User: The target is Activator of Hsp90 ATPase homologue 1/2-like C-terminal domain-containing protein, from Actinomycetes.

Target sequence: MRTSIDPEATAATEPALTVERTMTASAAALYRAWTDRFGDWFAEPDTVLMRAEVDVPYFFETLFEGQRHPHHGRFVELVPDELVTLTWTNAAVQGAETVVRVDLSPAEGGCHLTLRHGGFPDDETRDQTKDAWPQVLEHLDHVIRGE

Starting minibinder: LSFDERKLKDPSLRKLFASAVDTIKRYAAYTSDKDERREYFSKLLRYFDIDYAGKPGYEAAREYLKELMDAFLAER

This is the structural model for those sequences.
């Protein structure tokens, strides 16, 4: 059987990026953050429409510098507490269907998180996004710790 | 339902439009509940408006997306 994942749905499709961070949050908390709890750390809570099911579309807005930034996509692969893969479309990627893959590996004192993001429309957009993800992940870890 | 894609000169608008059409179809395949479809379609249309209002071809693309959504809302 052909898998449901195609080249456009893979986080390895160039241009692509990888960022890693050793998080103090658990794998379970991070999995929920990337599936059920975007409103706690990334999205405006009242804008989130999301179910953690493969092929189910999601939507949310972020608010940054007074402007709203819609995001939408669908989940591609879900392995509880280990893996979240979702498509990721917004204006920052010029409407391209990019793919984010988050791998979670338990570690002493927390979790090692590896984020892969691919399918960017060009190298410049990929590079700008790569510069942003580390701060976003640091913020996520702070939110989960109650900061 | 068909749409004249020649009206979408902006490459990013064309990509977002194709993604929106696909998303509408996927959500319609996920649920037949009209209230769930209506909520979801209104979110997608709002996000299309926020990102693309004022771009050439926006009005025609929006009208097509609404027509597609309405067709799924009228489905038995």
């Amino acid at each position: 059987m052909r898998t449901s994942i195609d080249p456009e749905a893979t986080a390895a499709t160039e241009p692509a990026l990888t960022v890693e961070r050793t998080m103090t949050a658990s794998a379970a908390a991070l999995y929920r953050a990337w599936t059920d709890r975007f409103g706690d750390w990334f999205a405006e809570p009242d804008t989130v429409l999301m179910r953690a099911e493969v092929d189910v579309p999601y939507f949310f807005e972020t608010l940054f510098e007074g402007q709203r930034h819609p995001h939408h996509g669908r989940f591609v692969e879900l392995v509880p507490d280990e893996l979240v893969t979702l498509t990721w479309t917004n204006a920052a990627v010029q409407g391209a269907e990019t793919v984010v893959r988050v791998d979670l590996s338990p570690a002493e004192g927390g979790c090692h998180l590896t984020l892969r993001h691919g399918g960017f429309p060009d190298d410049e957009t990929r590079d700008q996004t790569k510069d942003a993800w580390p701060q976003v992940l640091e913020h996520l870890d702070h939110v989960i710790r109650g900061e | 339902l068909s749409f004249d894609e020649r009206k979408l000169k902006d490459p990013s608008l064309r990509k977002l439009f194709a993604s929106a059409v696909d998303t509408i179809k996927r959500y319609a395949a996920y649920t037949s509940d009209k209230d769930e479809r209506r909520e979801y379609f209104s979110k997608l249309l709002r996000y299309f408006d926020i990102d693309y209002a004022g771009k050439p071809g926006y009005e025609a693309a929006r009208e097509y997306l609404k027509e597609l959504m309405d067709a799924f809302l009228a489905e038995r």

Reply: All structures and binding outcomes here are computational predictions, and none has been measured.

User: What does Y to N at position 40 of the binder do?

Reply: Computed binding goes down sharply. Y40, on the binder's second helix, lies against the target's L49, P57 and F59. With asparagine there is no reliable model of the complex, probably because a small polar side chain cannot cover this hydrophobic patch.

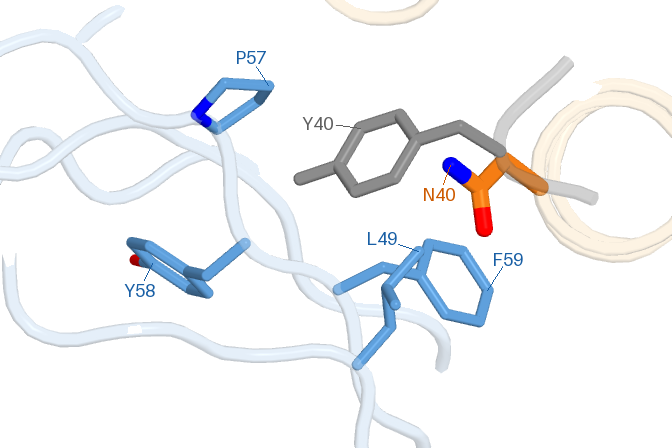
Y to N at position 40, with the old side chain gray, the new one orange, and target L49, P57, Y58 and F59 blue. The close-ups each come from a single predicted structure, whose polar contacts are dashed; the text counts only contacts that most of the models share.

User: And I to Y at position 50?

Reply: This is predicted to be deleterious. I50, on the second helix, rests on target P70. Tyrosine keeps that contact and adds a hydrogen bond to the backbone of target R68, so the contacts do not explain the loss.

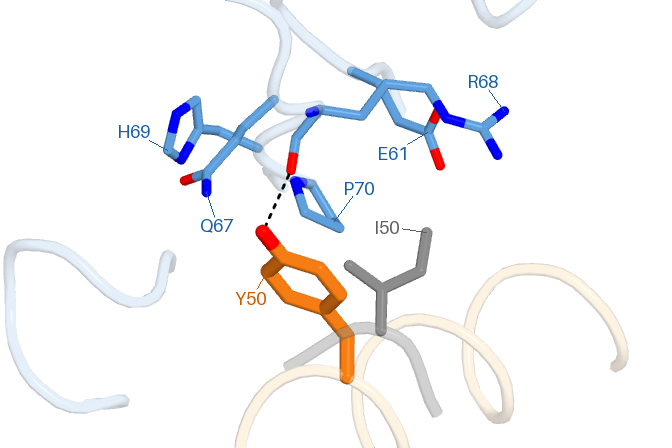
I to Y at position 50, near target R68 and P70.

User: What about R to W at position 26?

Reply: The calculation strongly disfavors it. R26, on the first helix, forms a salt bridge with target D55, though it also lies against the like-charged target R74. Tryptophan leaves the binder's placement uncertain, perhaps through lost charge pairing or added bulk.

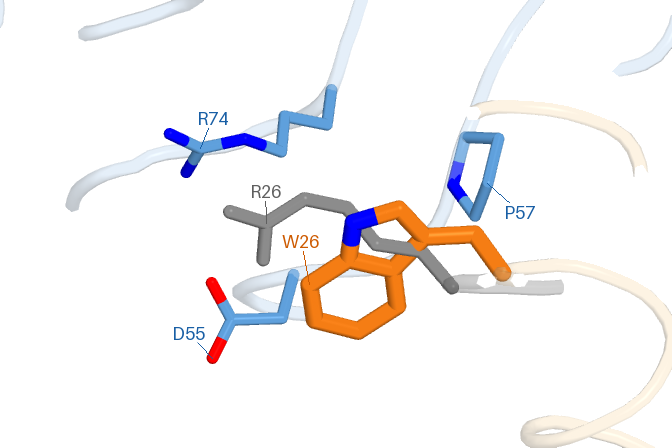
R to W at position 26, near target D55, P57 and R74.

User: How does K to L at position 43 fare?

Reply: It is expected to hurt badly. K43, on the second helix, touches target F59 and hydrogen-bonds to the backbone of target T47. Leucine's side chain cannot donate that bond, which may be why this design has no dependable binding arrangement.

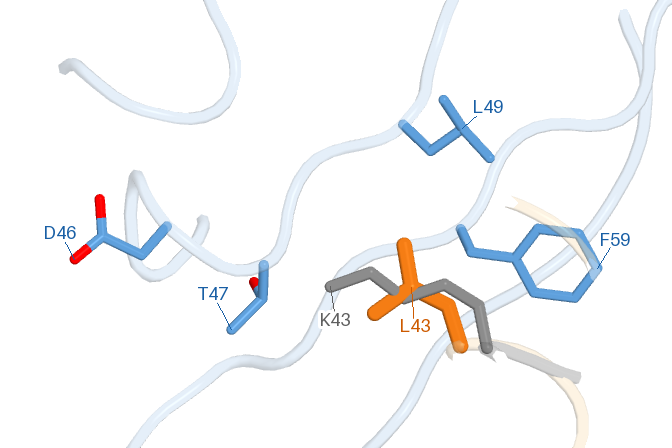
K to L at position 43, near target T47 and F59.

User: What happens with I to R at position 50?

Reply: Computed binding goes down. Arginine trades packing on target P70 for a salt bridge with target D46, and the binder shifts. Its K15 and L16 gain contacts, but its Y40 leaves target P57 and its R46 loses a salt bridge with target E61. Those losses seem to outweigh the gains.

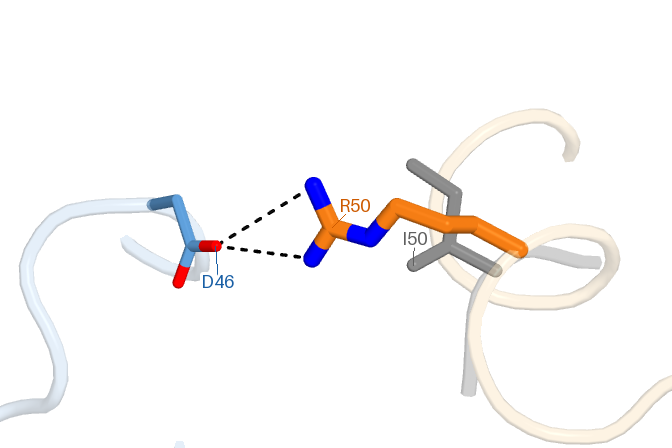
I to R at position 50, near target D46, with the old binder laid onto the new pose.

User: And Y to E at position 40?

Reply: This is predicted to be highly deleterious, and no trustworthy complex emerges. Glutamate would put a charge where the ring covers target L49, P57 and F59, probably a poor match for that nonpolar surface.

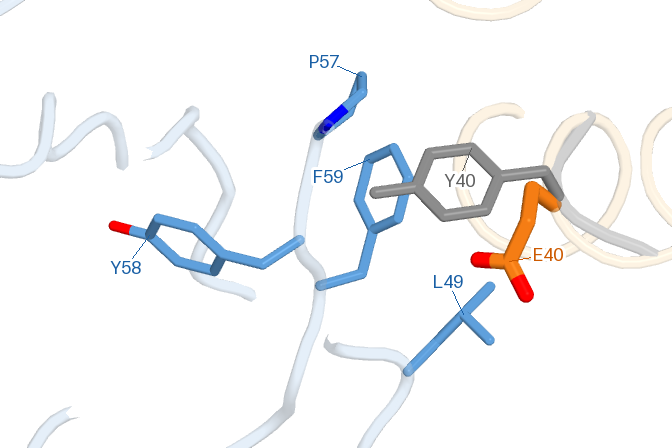
Y to E at position 40, laid onto the earlier design's pose, near target L49, P57 and F59.

User: What does L to G at position 16 do?

Reply: It is predicted to be beneficial, and this design becomes the parent sequence. L16, on the first helix, only grazes target H72 and G95, and glycine just brushes G95. Elsewhere, binder S12 gains a hydrogen bond to the backbone of target Q94, while binder K15 and R26 reach target G95 and P57, respectively. Removing the side chain may let the helix settle closer.

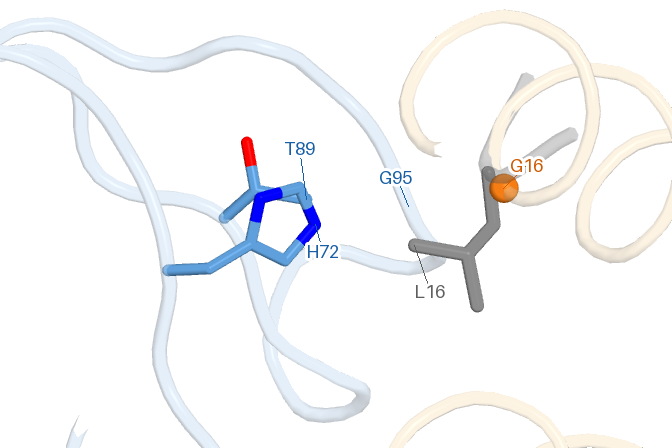
L to G at position 16, near target H72, T89 and G95.

User: How about Y to K at position 40?

Reply: Computed binding falls steeply. In the parent sequence, Y40 contacts target L49, P57, Y58 and F59 and hydrogen-bonds to the Y58 backbone. Lysine, like asparagine and glutamate, yields no convincing complex, suggesting that neither charge can stand in for the aromatic ring.

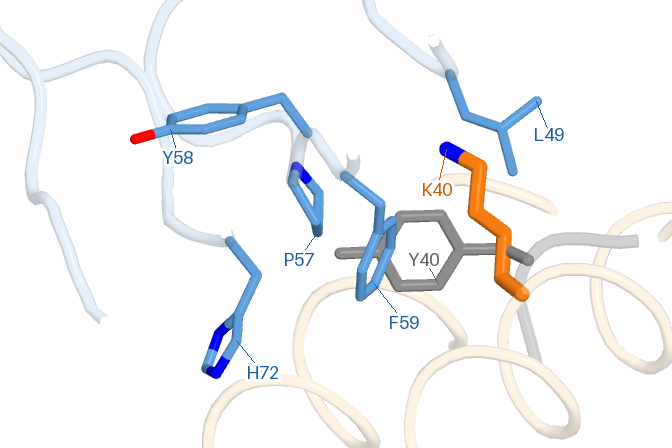
Y to K at position 40, near target L49, P57, Y58 and F59.

User: And K to R at position 15?

Reply: Computed binding goes up markedly, so the change joins the parent sequence. K15, on the first helix, touches only target G95. Arginine lies along the target loop at Q94, G95 and A96 and hydrogen-bonds to the Q94 backbone. The charge is unchanged, so the gain probably comes from the broad, flat guanidinium group and its hydrogen-bond donors.

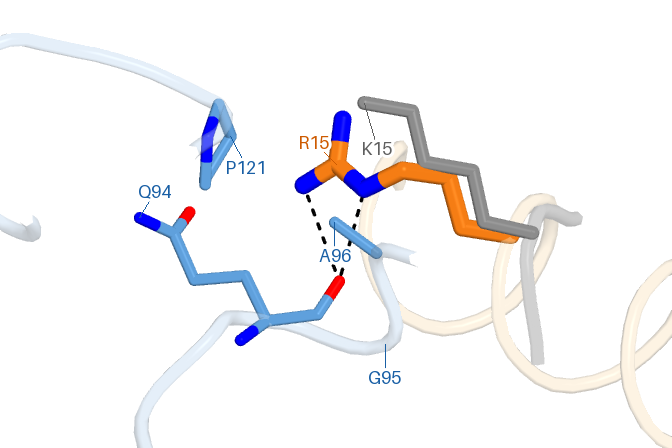
K to R at position 15, near target Q94, G95 and A96.

User: What comes of Y to T at position 52?

Reply: It is disfavored by the calculation. Y52, on the second helix, skims target Q94 and G95. Threonine makes no lasting contact, although binder Y47 gains one with target N90. The large ring may support the binder's own fold, which a short, beta-branched residue could do less well.

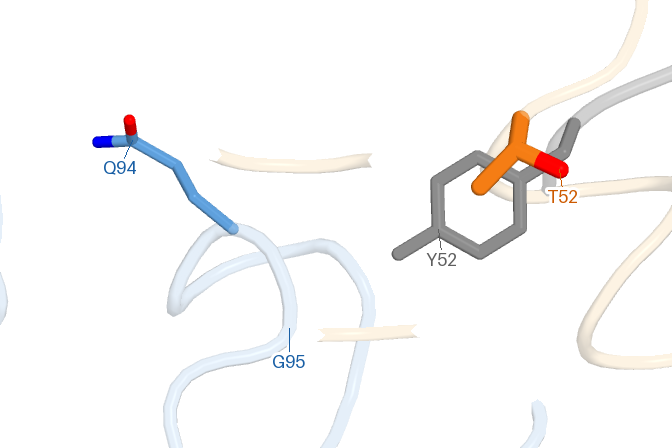
Y to T at position 52, near target Q94 and G95.

User: What about S to Q at position 19?

Reply: This is expected to hurt. S19, on the first helix, hydrogen-bonds to target H72. Glutamine instead bonds to target T89 and the G95 backbone and touches target E97. Polar contacts appear elsewhere too, but binder Y40 loses target Y58 and binder L44 loses target H72. The longer side chain may unseat contacts that matter more than those it adds.

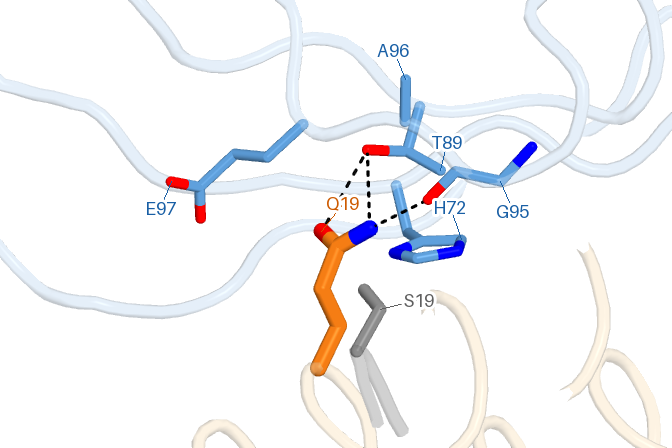
S to Q at position 19, near target H72, T89, G95 and E97.

User: How does E to Y at position 39 do?

Reply: Computed binding drops. Both residues sit against target L49 from the second helix. Despite gains elsewhere, the binder's neighboring Y40 loses target P57 and Y58, including the backbone hydrogen bond, so the added ring may disturb its fit.

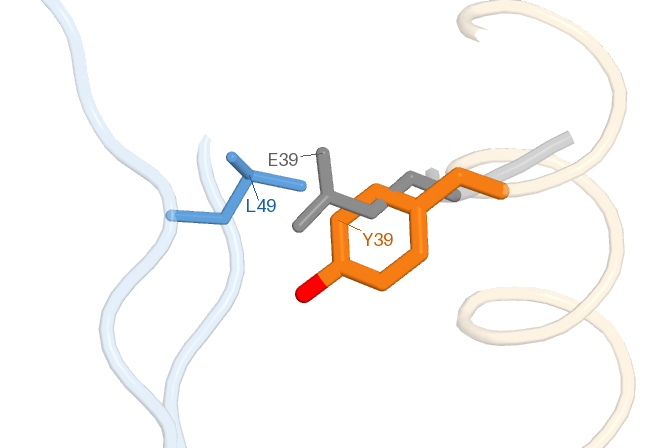
E to Y at position 39, near target L49.

User: And E to L at position 39?

Reply: It is strongly disfavored by the calculation. Leucine also keeps the contact with target L49, but binder Y40 comes away from target Y58 and F59. Both replacements thus appear to loosen Y40, even though a hydrophobic partner looks natural for L49.

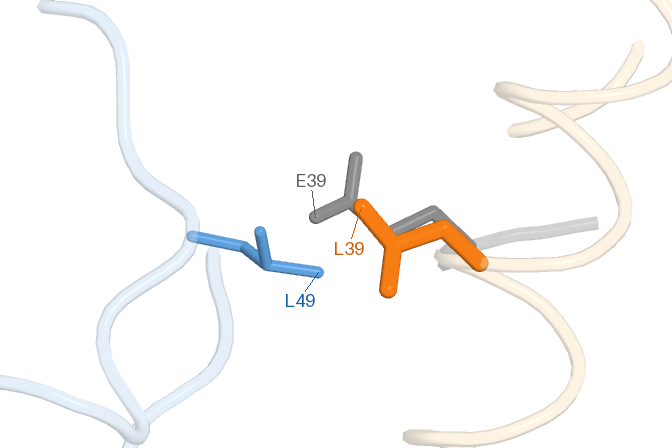
E to L at position 39, near target L49.

User: What does D to G at position 22 do?

Reply: It is predicted to be very deleterious. D22, on the first helix, sits near the like-charged target E97, whereas glycine has no persistent target contact. Other contacts rearrange, with some gains, but binder Y40 loses target Y58 and binder L44 loses target H72. Glycine may weaken the helix here, outweighing any relief from repulsion.

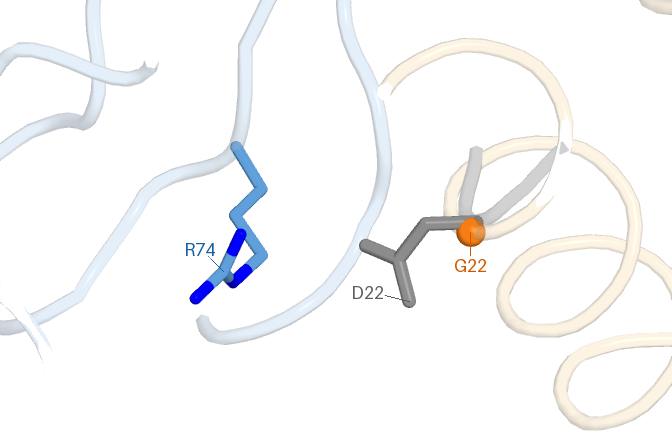
D to G at position 22, with target R74.

User: What about Y to G at position 47?

Reply: The calculation favors it, and it is carried into the parent sequence. Y47, on the second helix, presses against target F59, P70 and H72, while glycine only brushes F59 and P70. Binder T23, K43 and I50 gain contacts with target H72, T47 and R68, respectively, though binder S12 loses its hydrogen bond to target Q94. Removing the ring may let the surrounding residues fit more closely.

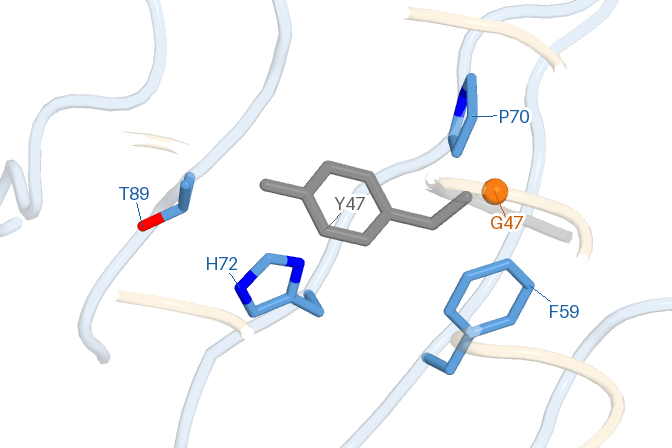
Y to G at position 47, near target F59, P70 and H72.

User: How does K to I at position 43 fare?

Reply: Computed binding goes down. K43 now hydrogen-bonds to the backbone of target D46 and lies against target T47, L49 and F59. Isoleucine retains only L49 and F59. As with leucine, the likely problem is losing a long side chain with a polar tip.

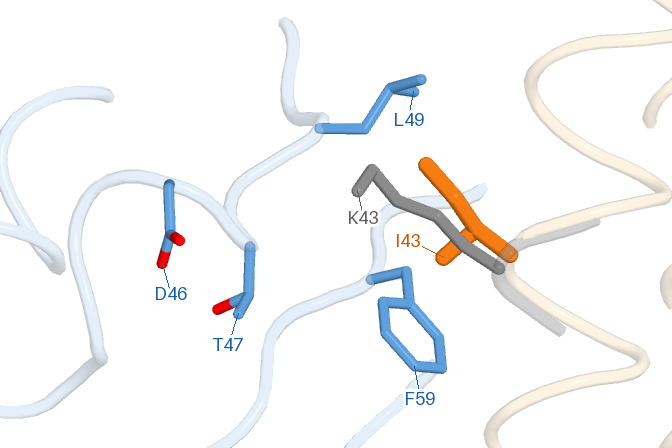
K to I at position 43, near target D46, T47, L49 and F59.

User: And Y to F at position 52?

Reply: It is predicted to be neutral, and the parent sequence keeps tyrosine. The faint contact with target G95 disappears at little apparent cost. Given the threonine result, the ring seems to matter more than its hydroxyl.

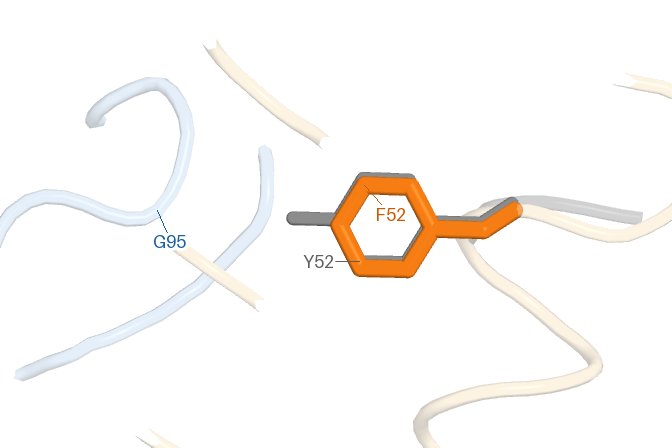
Y to F at position 52, near target G95.

User: Which design is best overall?

Reply: It combines L to G at position 16, K to R at position 15 and Y to G at position 47. Its predicted binding is far better than the starting design's, and its interface is modelled with confidence.

Final sequence: LSFDERKLKDPSLRRGFASAVDTIKRYAAYTSDKDERREYFSKLLRGFDIDYAGKPGYEAAREYLKELMDAFLAER

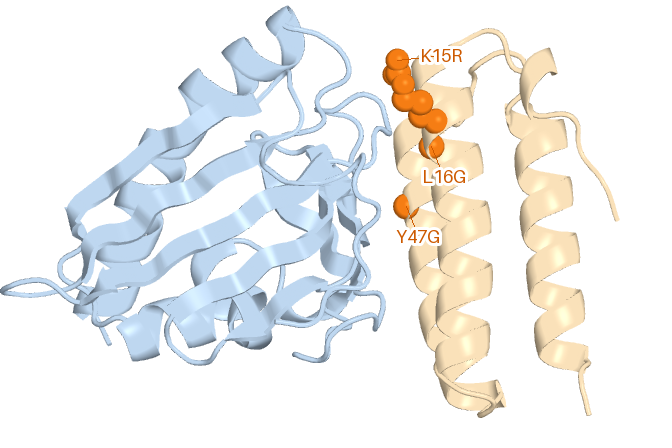
The whole final complex, with the target pale blue, the binder pale orange, and changed positions 15, 16 and 47 as orange spheres.

User: What does this target want from a binder?

Reply: The predictions favor tyrosine at binder position 40, covering target L49, P57 and F59 and bonding to the Y58 backbone. They also favor long hydrogen-bond donors that reach loop backbones: binder K43 at target D46 or T47, and binder R15 at target Q94. Binder S19 suits target H72, and binder I50 suits target P70. The binder's D22, R26 and E39 outperform the replacements tried, and position 52 appears to prefer an aromatic ring.

Glycine is favored at binder positions 16 and 47, where less bulk may allow a closer fit, but not at 22. The calculations argue against N, E or K at 40, purely hydrophobic side chains at 43, and larger residues at 19 or 50. They also disfavor gaining new contacts at the expense of those made by binder Y40.